The target was an archaeal NYN domain-containing protein.

Target sequence: MTGRAAVFIDNGYLSKVSPEGTKIDFEKFSDEACEGRERLRTYFYDCMPYQSDPPTEEERRRYAQYCKFRDIMEGLPRFQMRFGRLQKGIGETFEQKRVDILLAVDLVKLSWTGQIRYATVVTGDSDFVPAVDAAKDAGVIVTLYYSKKAAHNELLSAVDERREMDEEFFERIQRD

Starting nanobody, numbered sequentially along its chain: EVQLVESGGGLVQAGGSLRLSCVASGITNSIFFRAWYRQPPGNERDWVATILNDRTRYADSVKGRFTVSRDNAKNTLYLQMNSLEPEDTATYYCWDILRDIWGQGTLVTVSS

Folding the sequences together gives this model.
């Protein structure tokens, strides 16, 4: 019996672990992440770039650049963008808010309403362990795509399957 | 038919406490996946806290001040709100995530 797969991409994590200068082809990424199963949808979790009030010229440029990226991604078949918030942290750091809850909600909801049999999750945050456990309780097979640069043992232990995103992986899913 | 009813809102002075309740009827499954959201006047709904079975998560703005708990026998979700600030003024909603149903909300007003 074949079942549908969904892909859940925490872009904050993915951008931290990808090699500098990597231009990811998210259709290639999604195709590989489904591992031969029919893809229901790829969910992409990110935050819009920070803007002060009024925004600086550099902030406007980054936001406009991101909007072009967003338009491309929203044009891909069966891609769904989900946006959390950036909040200024200590110093000049920015922390994503609500990306983790958005992902957890989607994962558990799709699992318990019977829409998927397979879930590929791209994250390193052990805060997802309860959502992974809940998806597994619904009979969904959860695969984690992770990098050794930022891996958490509790999450690695919680999932059914693990796939390392090493240099060869990033070469395969780069844009031509 | 599944229904969620919030209660316990009201007017409270800054520094005070309130306890909100959300009673569910018609829910019988084993997973307890619910959240508190709030909608400040003129703004969008903001996430406050989530409970998935026995695991809780909190928004940074309420962490340490708000506590989520549940009573399975009464099918009730609670939000204990301490050290309230005027910025906590909002209509508070409970959400049953799996069934995608919302309560009607309960208004909390925190005066300075």
């Amino acid at each position: 019996m074949t079942g549908r797969a969904a892909v859940f991409i925490d872009n904050g994590y993915l951008s931290k672990v990808s090699p500098e200068g990597t231009k990811i082809d998210f259709e290639k990424f999604s195709d590989e992440a489904c591992e031969g199963r029919e893809r229901l949808r790829t969910y992409f979790y990110d935050c819009m770039p920070y803007q002060s009030d009024p925004p600086t010229e550099e902030e406007r440029r980054r936001y406009a650049q991101y909007c072009k990226f967003r338009d491309i991604m929203e044009g891909l078949p069966r891609f769904q963008m989900r946006f959390g918030r950036l909040q200024k942290g200590i110093g000049e750091t920015f922390e994503q808010k609500r990306v983790d809850i958005l992902l957890a909600v989607d994962l558990v909801k799709l699992s318990w309403t019977g829409q998927i049999r397979y879930a590929t999750v791209v994250t390193g945050d052990s805060d997802f362990v309860p959502a992974v456990d809940a998806a597994k309780d619904a009979g969904v097979i959860v695969t984690l795509y992770y990098s050794k640069k930022a891996a958490h043992n509790e999450l690695l232990s919680a999932v059914d399957e693990r796939r390392e995103m090493d240099e060869e992986f990033f070469e395969r899913i780069q844009r031509d | 038919e599944v229904q969620l009813v919030e209660s316990g809102g009201g007017l409270v002075q800054a520094g005070g406490s309130l306890r909100l309740s959300c009673v569910a009827s018609g829910i019988t499954n084993s997973i307890f996946f619910r959240a508190w959201y709030r909608q400040p006047p003129g703004n969008e709904r903001d996430w406050v806290a989530t409970i998935l079975n026995d695991r809780t998560r909190y928004a940074d703005s309420v962490k340490g001040r708000f506590t989520v708990s549940r009573d399975n026998a009464k099918n009730t979700l609670y939000l204990q709100m301490n050290s309230l600030e005027p910025e906590d003024t909002a209509t508070y909603y409970c959400w049953d995530i799996l069934r995608d149903i919302w309560g009607q909300g309960t208004l909390v007003t925190v005066s300075s």

Every structure and effect on binding described here came from computation, not from experiment.

The first design changed binder phenylalanine 32 to tyrosine in CDR1, and was predicted to be a better binder than the starting nanobody. Neither ring made lasting contact with the target, so the contacts did not explain the benefit of the added hydroxyl. This design became the template, the best so far and the basis for further replacements.

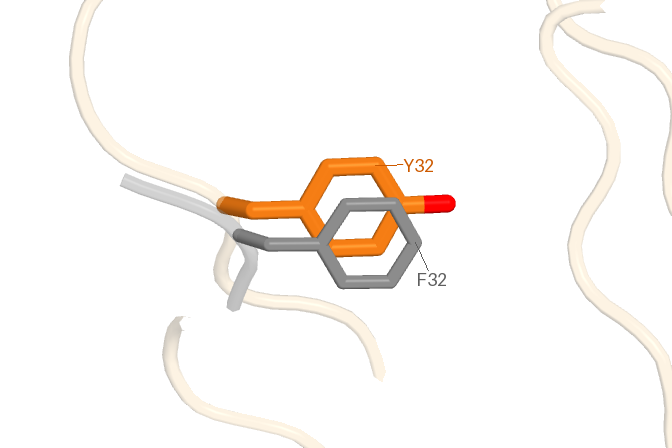
Phenylalanine 32 to tyrosine, with the old side chain gray and the new one orange; target residues, blue in close-ups, are too distant to appear here. Only one of the repeated predictions is pictured each time, with dashes for its possible hydrogen bonds; the description keeps to bonds found in a majority of the models.

For leucine 52 to valine in CDR2, predicted affinity fell far below that of the template. Leu52 had rested against target Pro130 and Ala134, whereas the valine design could not be placed reliably. The shorter side chain probably failed to reach this nonpolar helical surface, and leucine was kept.

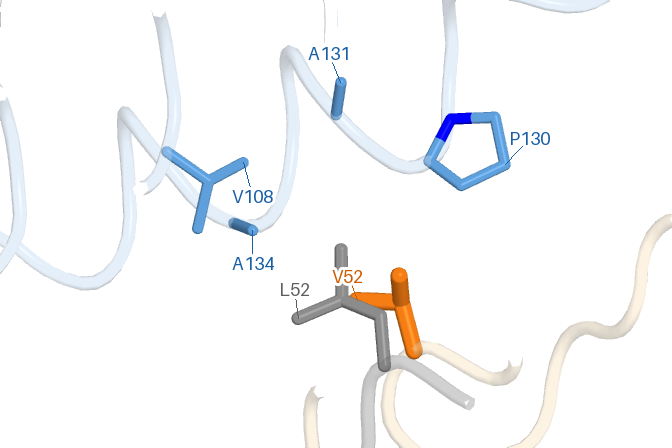
Leucine 52 to valine, beside target Val108, Pro130, Ala131 and Ala134.

Introduced into CDR1, phenylalanine 33 to tyrosine severely compromised the computed affinity. Phe33 had covered target Val105 and Val108, and with tyrosine no dependable binding mode emerged. A hydroxyl would plausibly be costly to bury against valine side chains, which offer no hydrogen bond. Phe33 stayed.

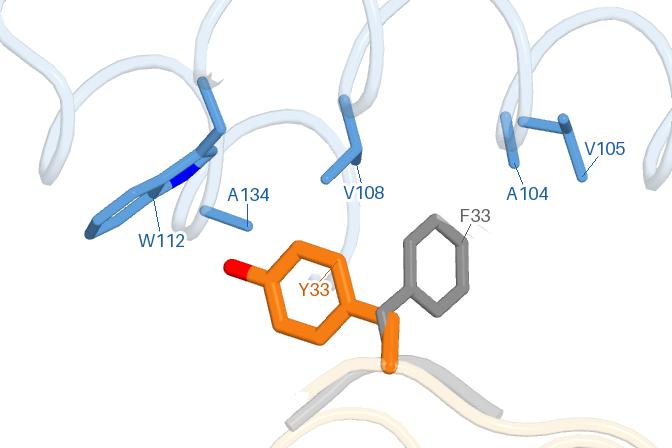
Phenylalanine 33 to tyrosine, overlaid on the template's pose near target Ala104, Val105 and Val108.

With arginine 55 to asparagine in CDR2, the binder was predicted to grip the target better. Both residues lay against target Pro130, and a salt bridge appeared elsewhere, between binder Glu44 and target Arg85. A compact, neutral amide may have suited the proline better than a long, charged chain, although the gain could have been indirect. Asn55 entered the template.

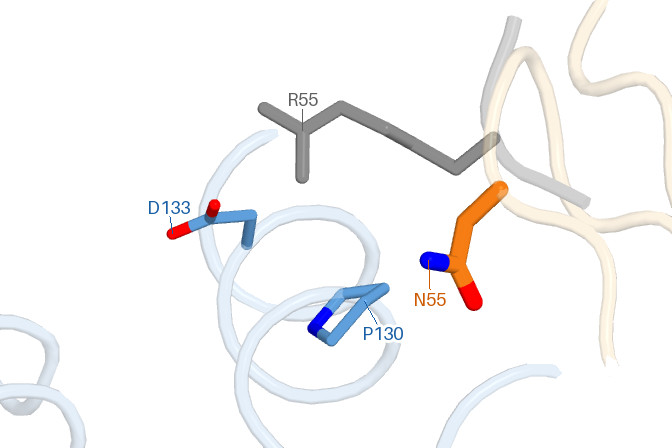
Arginine 55 to asparagine, with target Pro130 and Asp133.

The design carrying leucine 52 to tyrosine had much lower modelled affinity than the template and was set aside. Leucine had touched target Pro130, Ala131 and Ala134, but tyrosine left the binder's position uncertain. Taken with the valine result, this suggested a site that needed leucine's reach yet had little room for a phenol ring.

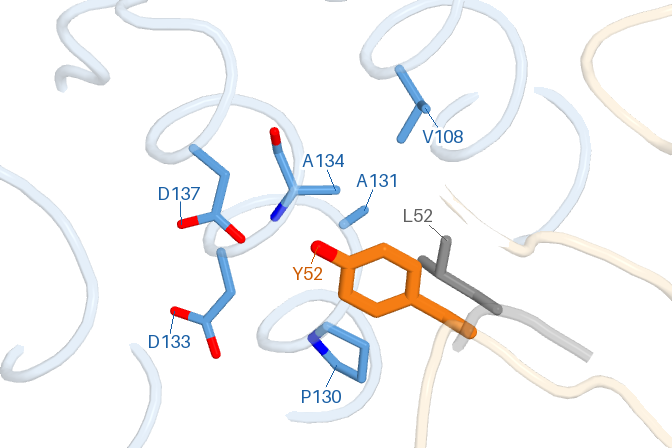
Leucine 52 to tyrosine, among target residues including Pro130, Ala131 and Ala134.

Against the template, isoleucine 97 to tyrosine in CDR3 was predicted to leave a far poorer binder. Ile97 had leaned on target Val105, and the new design found no convincing orientation. A bulky ring was presumably harder to seat against this helix than a branched aliphatic group. Isoleucine remained.

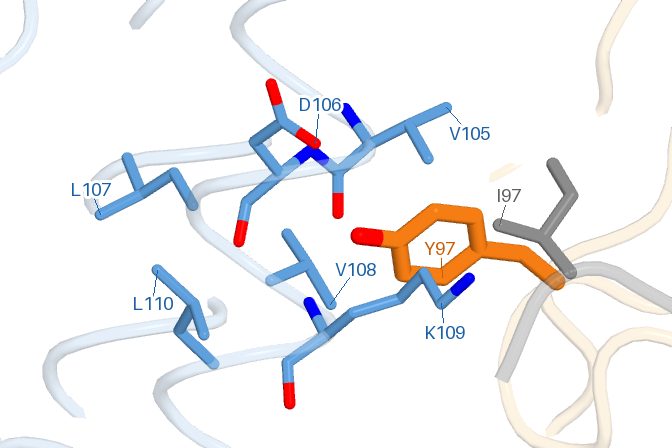
Isoleucine 97 to tyrosine, overlaid on the template's pose along target Val105 to Leu110.

When asparagine 55 to lysine was paired with aspartate 100 to glutamate in CDR3, expected affinity diminished sharply. Lys55 still met target Pro130, and Glu100 formed a salt bridge with target Lys109, which the aspartate had only grazed. However, binder Phe33 lost contact with target Ala104, and binder Trp95 with target Val105. The lost nonpolar packing may have outweighed the new charge pair. Neither replacement could be blamed alone, and neither was kept.

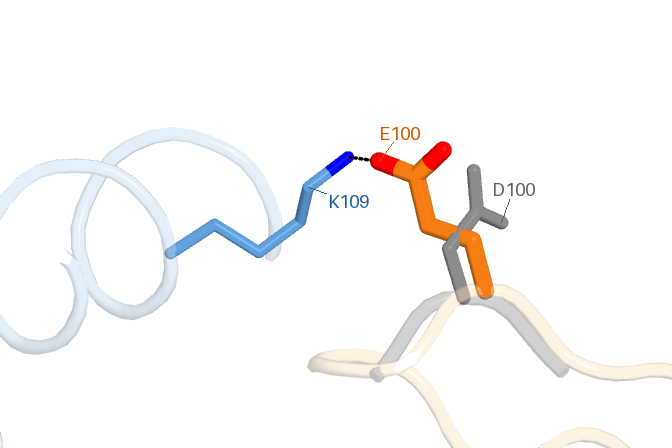
Binder aspartate 100 to glutamate, beside target Lys109.

Introduced together, isoleucine 31 to valine in CDR1 and leucine 98 to isoleucine in CDR3 improved the predicted affinity. Both positions stayed against target Trp112, and Ile98 also reached target Val108. Elsewhere, binder Leu52 gained contact with Val108, and binder Arg57 with target Ile101. Modest changes of shape apparently let the hydrophobic surfaces fit more closely. Their separate contributions were unknown, and both joined the template.

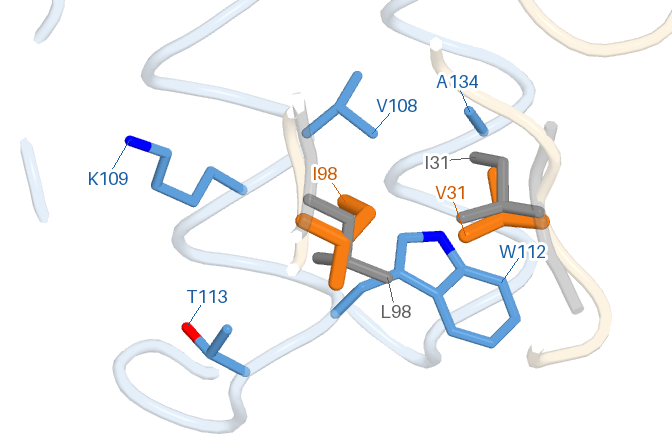
Isoleucine 31 to valine and leucine 98 to isoleucine, near target Val108, Lys109 and Trp112.

With phenylalanine 33 to histidine and aspartate 100 to tryptophan, the binder was expected to hold the target far less well. In the template, Phe33 spanned target Ala104, Val105 and Val108, while binder Asp100 now formed a salt bridge with target Lys109. The new design gave no trustworthy complex and was dropped. A more polar ring at one site and a missing charge at the other could each have contributed.

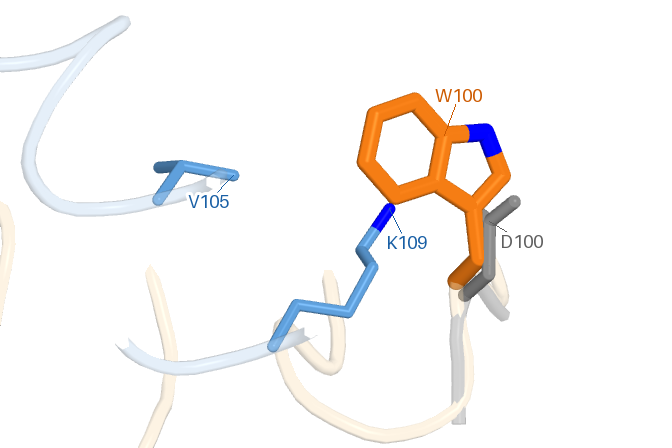
Binder aspartate 100 to tryptophan, overlaid on the template's pose by target Val105 and Lys109.

The design combining asparagine 55 to threonine with isoleucine 97 to tyrosine had far lower computed affinity than the template. Thr55 and Tyr97 preserved the respective contacts with target Pro130 and Val105, but binder Arg57 lost its salt bridge to target Asp127, and binder Ile98 parted from target Trp112. Tyrosine, already unfavorable alone, may have shifted the interface, though a cost from threonine could not be excluded. The template stood.

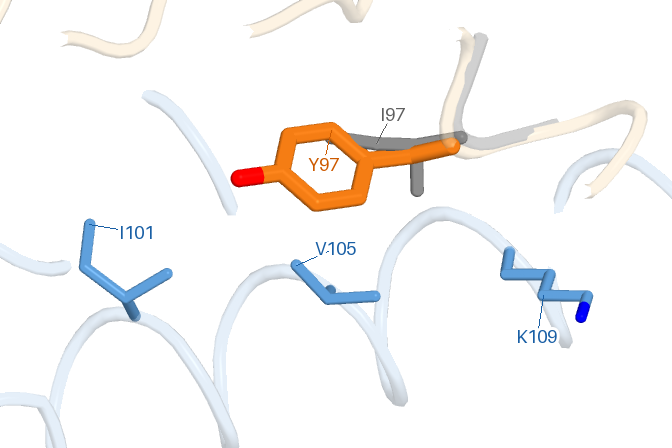
Isoleucine 97 to tyrosine, with target Ile101, Val105 and Lys109.

Serine 30 to glutamate together with phenylalanine 33 to valine was predicted to make a much poorer binder than the template. Ser30 had merely brushed target Trp112, whereas Phe33 had covered target Ala104, Val105 and Val108. No reliable arrangement was found for the new design. Loss of the broad ring seemed the likelier cause, but the added charge was not tested separately. Both replacements were discarded.

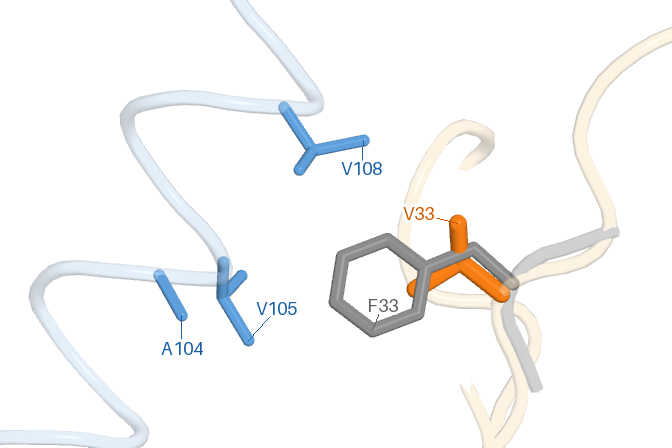
Phenylalanine 33 to valine, facing target Ala104, Val105 and Val108.

For phenylalanine 33 to leucine with isoleucine 97 to glutamine, modelled affinity was greatly diminished. The original residues had converged on target Val105, and without them the binding geometry was unresolved. Leucine offered less surface than the ring and glutamine brought a polar amide, so either might have spoiled the nonpolar cover over that valine. Neither was carried forward.

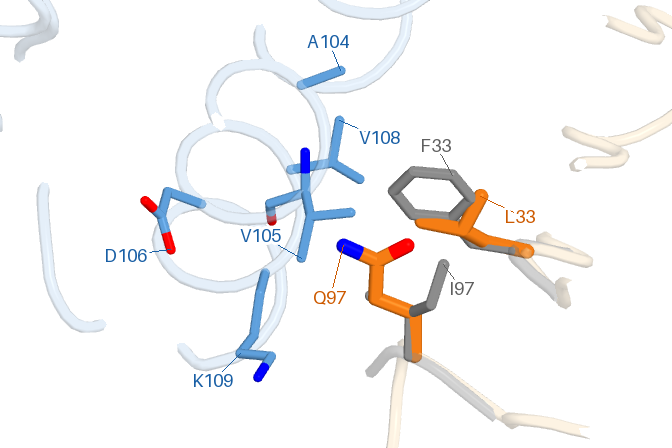
Phenylalanine 33 to leucine and isoleucine 97 to glutamine, overlaid on the template's pose near target Ala104, Val105 and Val108.

Introduced into the binder, phenylalanine 33 to tyrosine and aspartate 100 to tyrosine badly compromised the expected affinity. The template's packing around target Val105 and salt bridge to target Lys109 gave way to an ill-defined complex. Tyr33 had already fared poorly alone, and the second tyrosine brought no rescue. The template was unchanged.

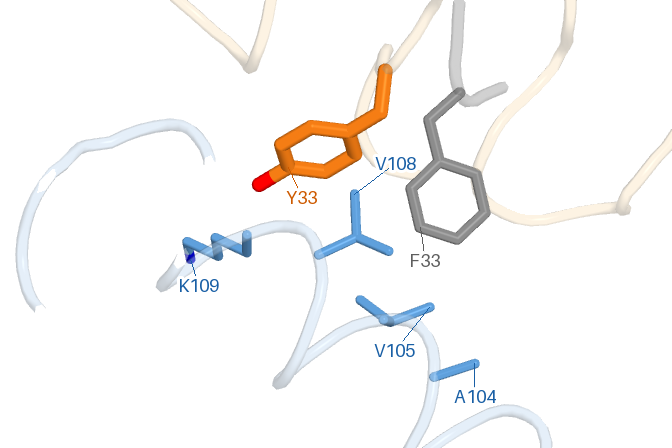
Phenylalanine 33 to tyrosine, with target Ala104, Val105, Val108 and Lys109.

With tryptophan 95 to phenylalanine in CDR3, the binder was predicted to grip less well, though the loss was smaller than the earlier ones. Trp95 had reached target Val105, while Phe95 made no persistent target contact. The single ring probably fell short, and tryptophan was retained.

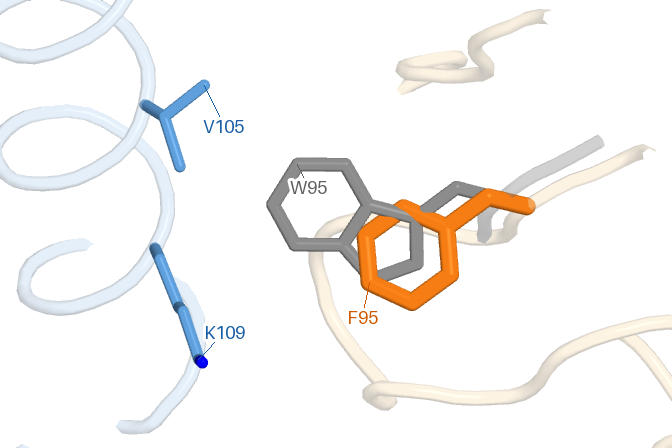
Tryptophan 95 to phenylalanine, near target Val105 and Lys109.

The design with binder aspartate 100 to tyrosine alone had much lower predicted affinity than the template and was not adopted. Aspartate had paired with target Lys109, and the tyrosine design could not be positioned with confidence. Lost charge, added bulk or both may have been responsible, consistent with the other aromatic replacements at this position.

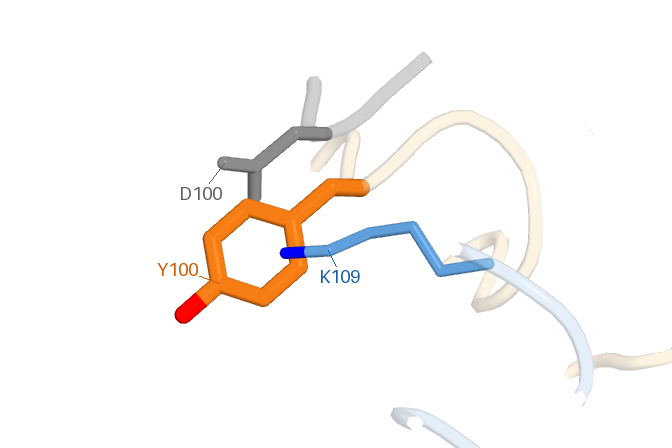
Binder aspartate 100 to tyrosine, beside target Lys109.

The best design overall carried isoleucine 31 to valine, phenylalanine 32 to tyrosine, arginine 55 to asparagine and leucine 98 to isoleucine. It was predicted to bind far better than the starting nanobody, through a confidently modelled interface.

Final sequence: EVQLVESGGGLVQAGGSLRLSCVASGITNSVYFRAWYRQPPGNERDWVATILNDNTRYADSVKGRFTVSRDNAKNTLYLQMNSLEPEDTATYYCWDIIRDIWGQGTLVTVSS

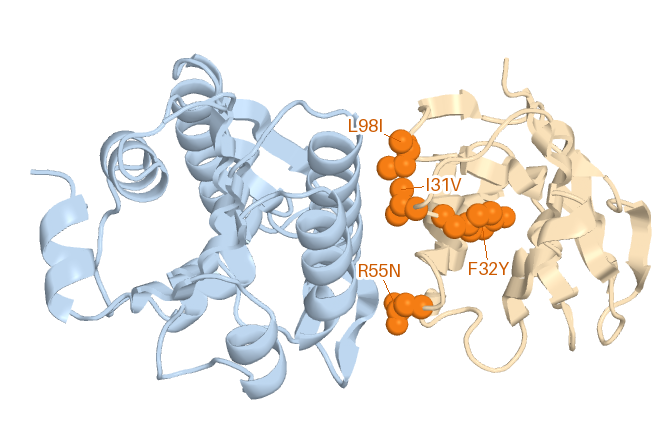
The final complex, with the target pale blue, the binder pale orange and side chains that differ from the start as orange spheres.

The predictions favored a closely fitted hydrophobic surface against the target's helices. On the binder, this meant phenylalanine at 33 over target Ala104, Val105 and Val108, tryptophan at 95 and isoleucine at 97 around Val105, and leucine at 52 between Val108 and the helix bearing Pro130. Valine at 31 and isoleucine at 98 were preferred as a pair beside target Trp112, as were a small amide at 55 and, for no evident contact reason, tyrosine at 32.

Complementary charges completed the favored interface. Binder Arg57 paired with target Asp100 and Asp127, while binder Asp46, Asp60 and Asp100 met target Arg98, Lys97 and Lys109, respectively, and framework Trp47 lay against target Arg98 and Ile101. The predictions argued against smaller or more polar residues at 33, valine or tyrosine at 52, a smaller ring at 95, and aromatic bulk at 97 or 100.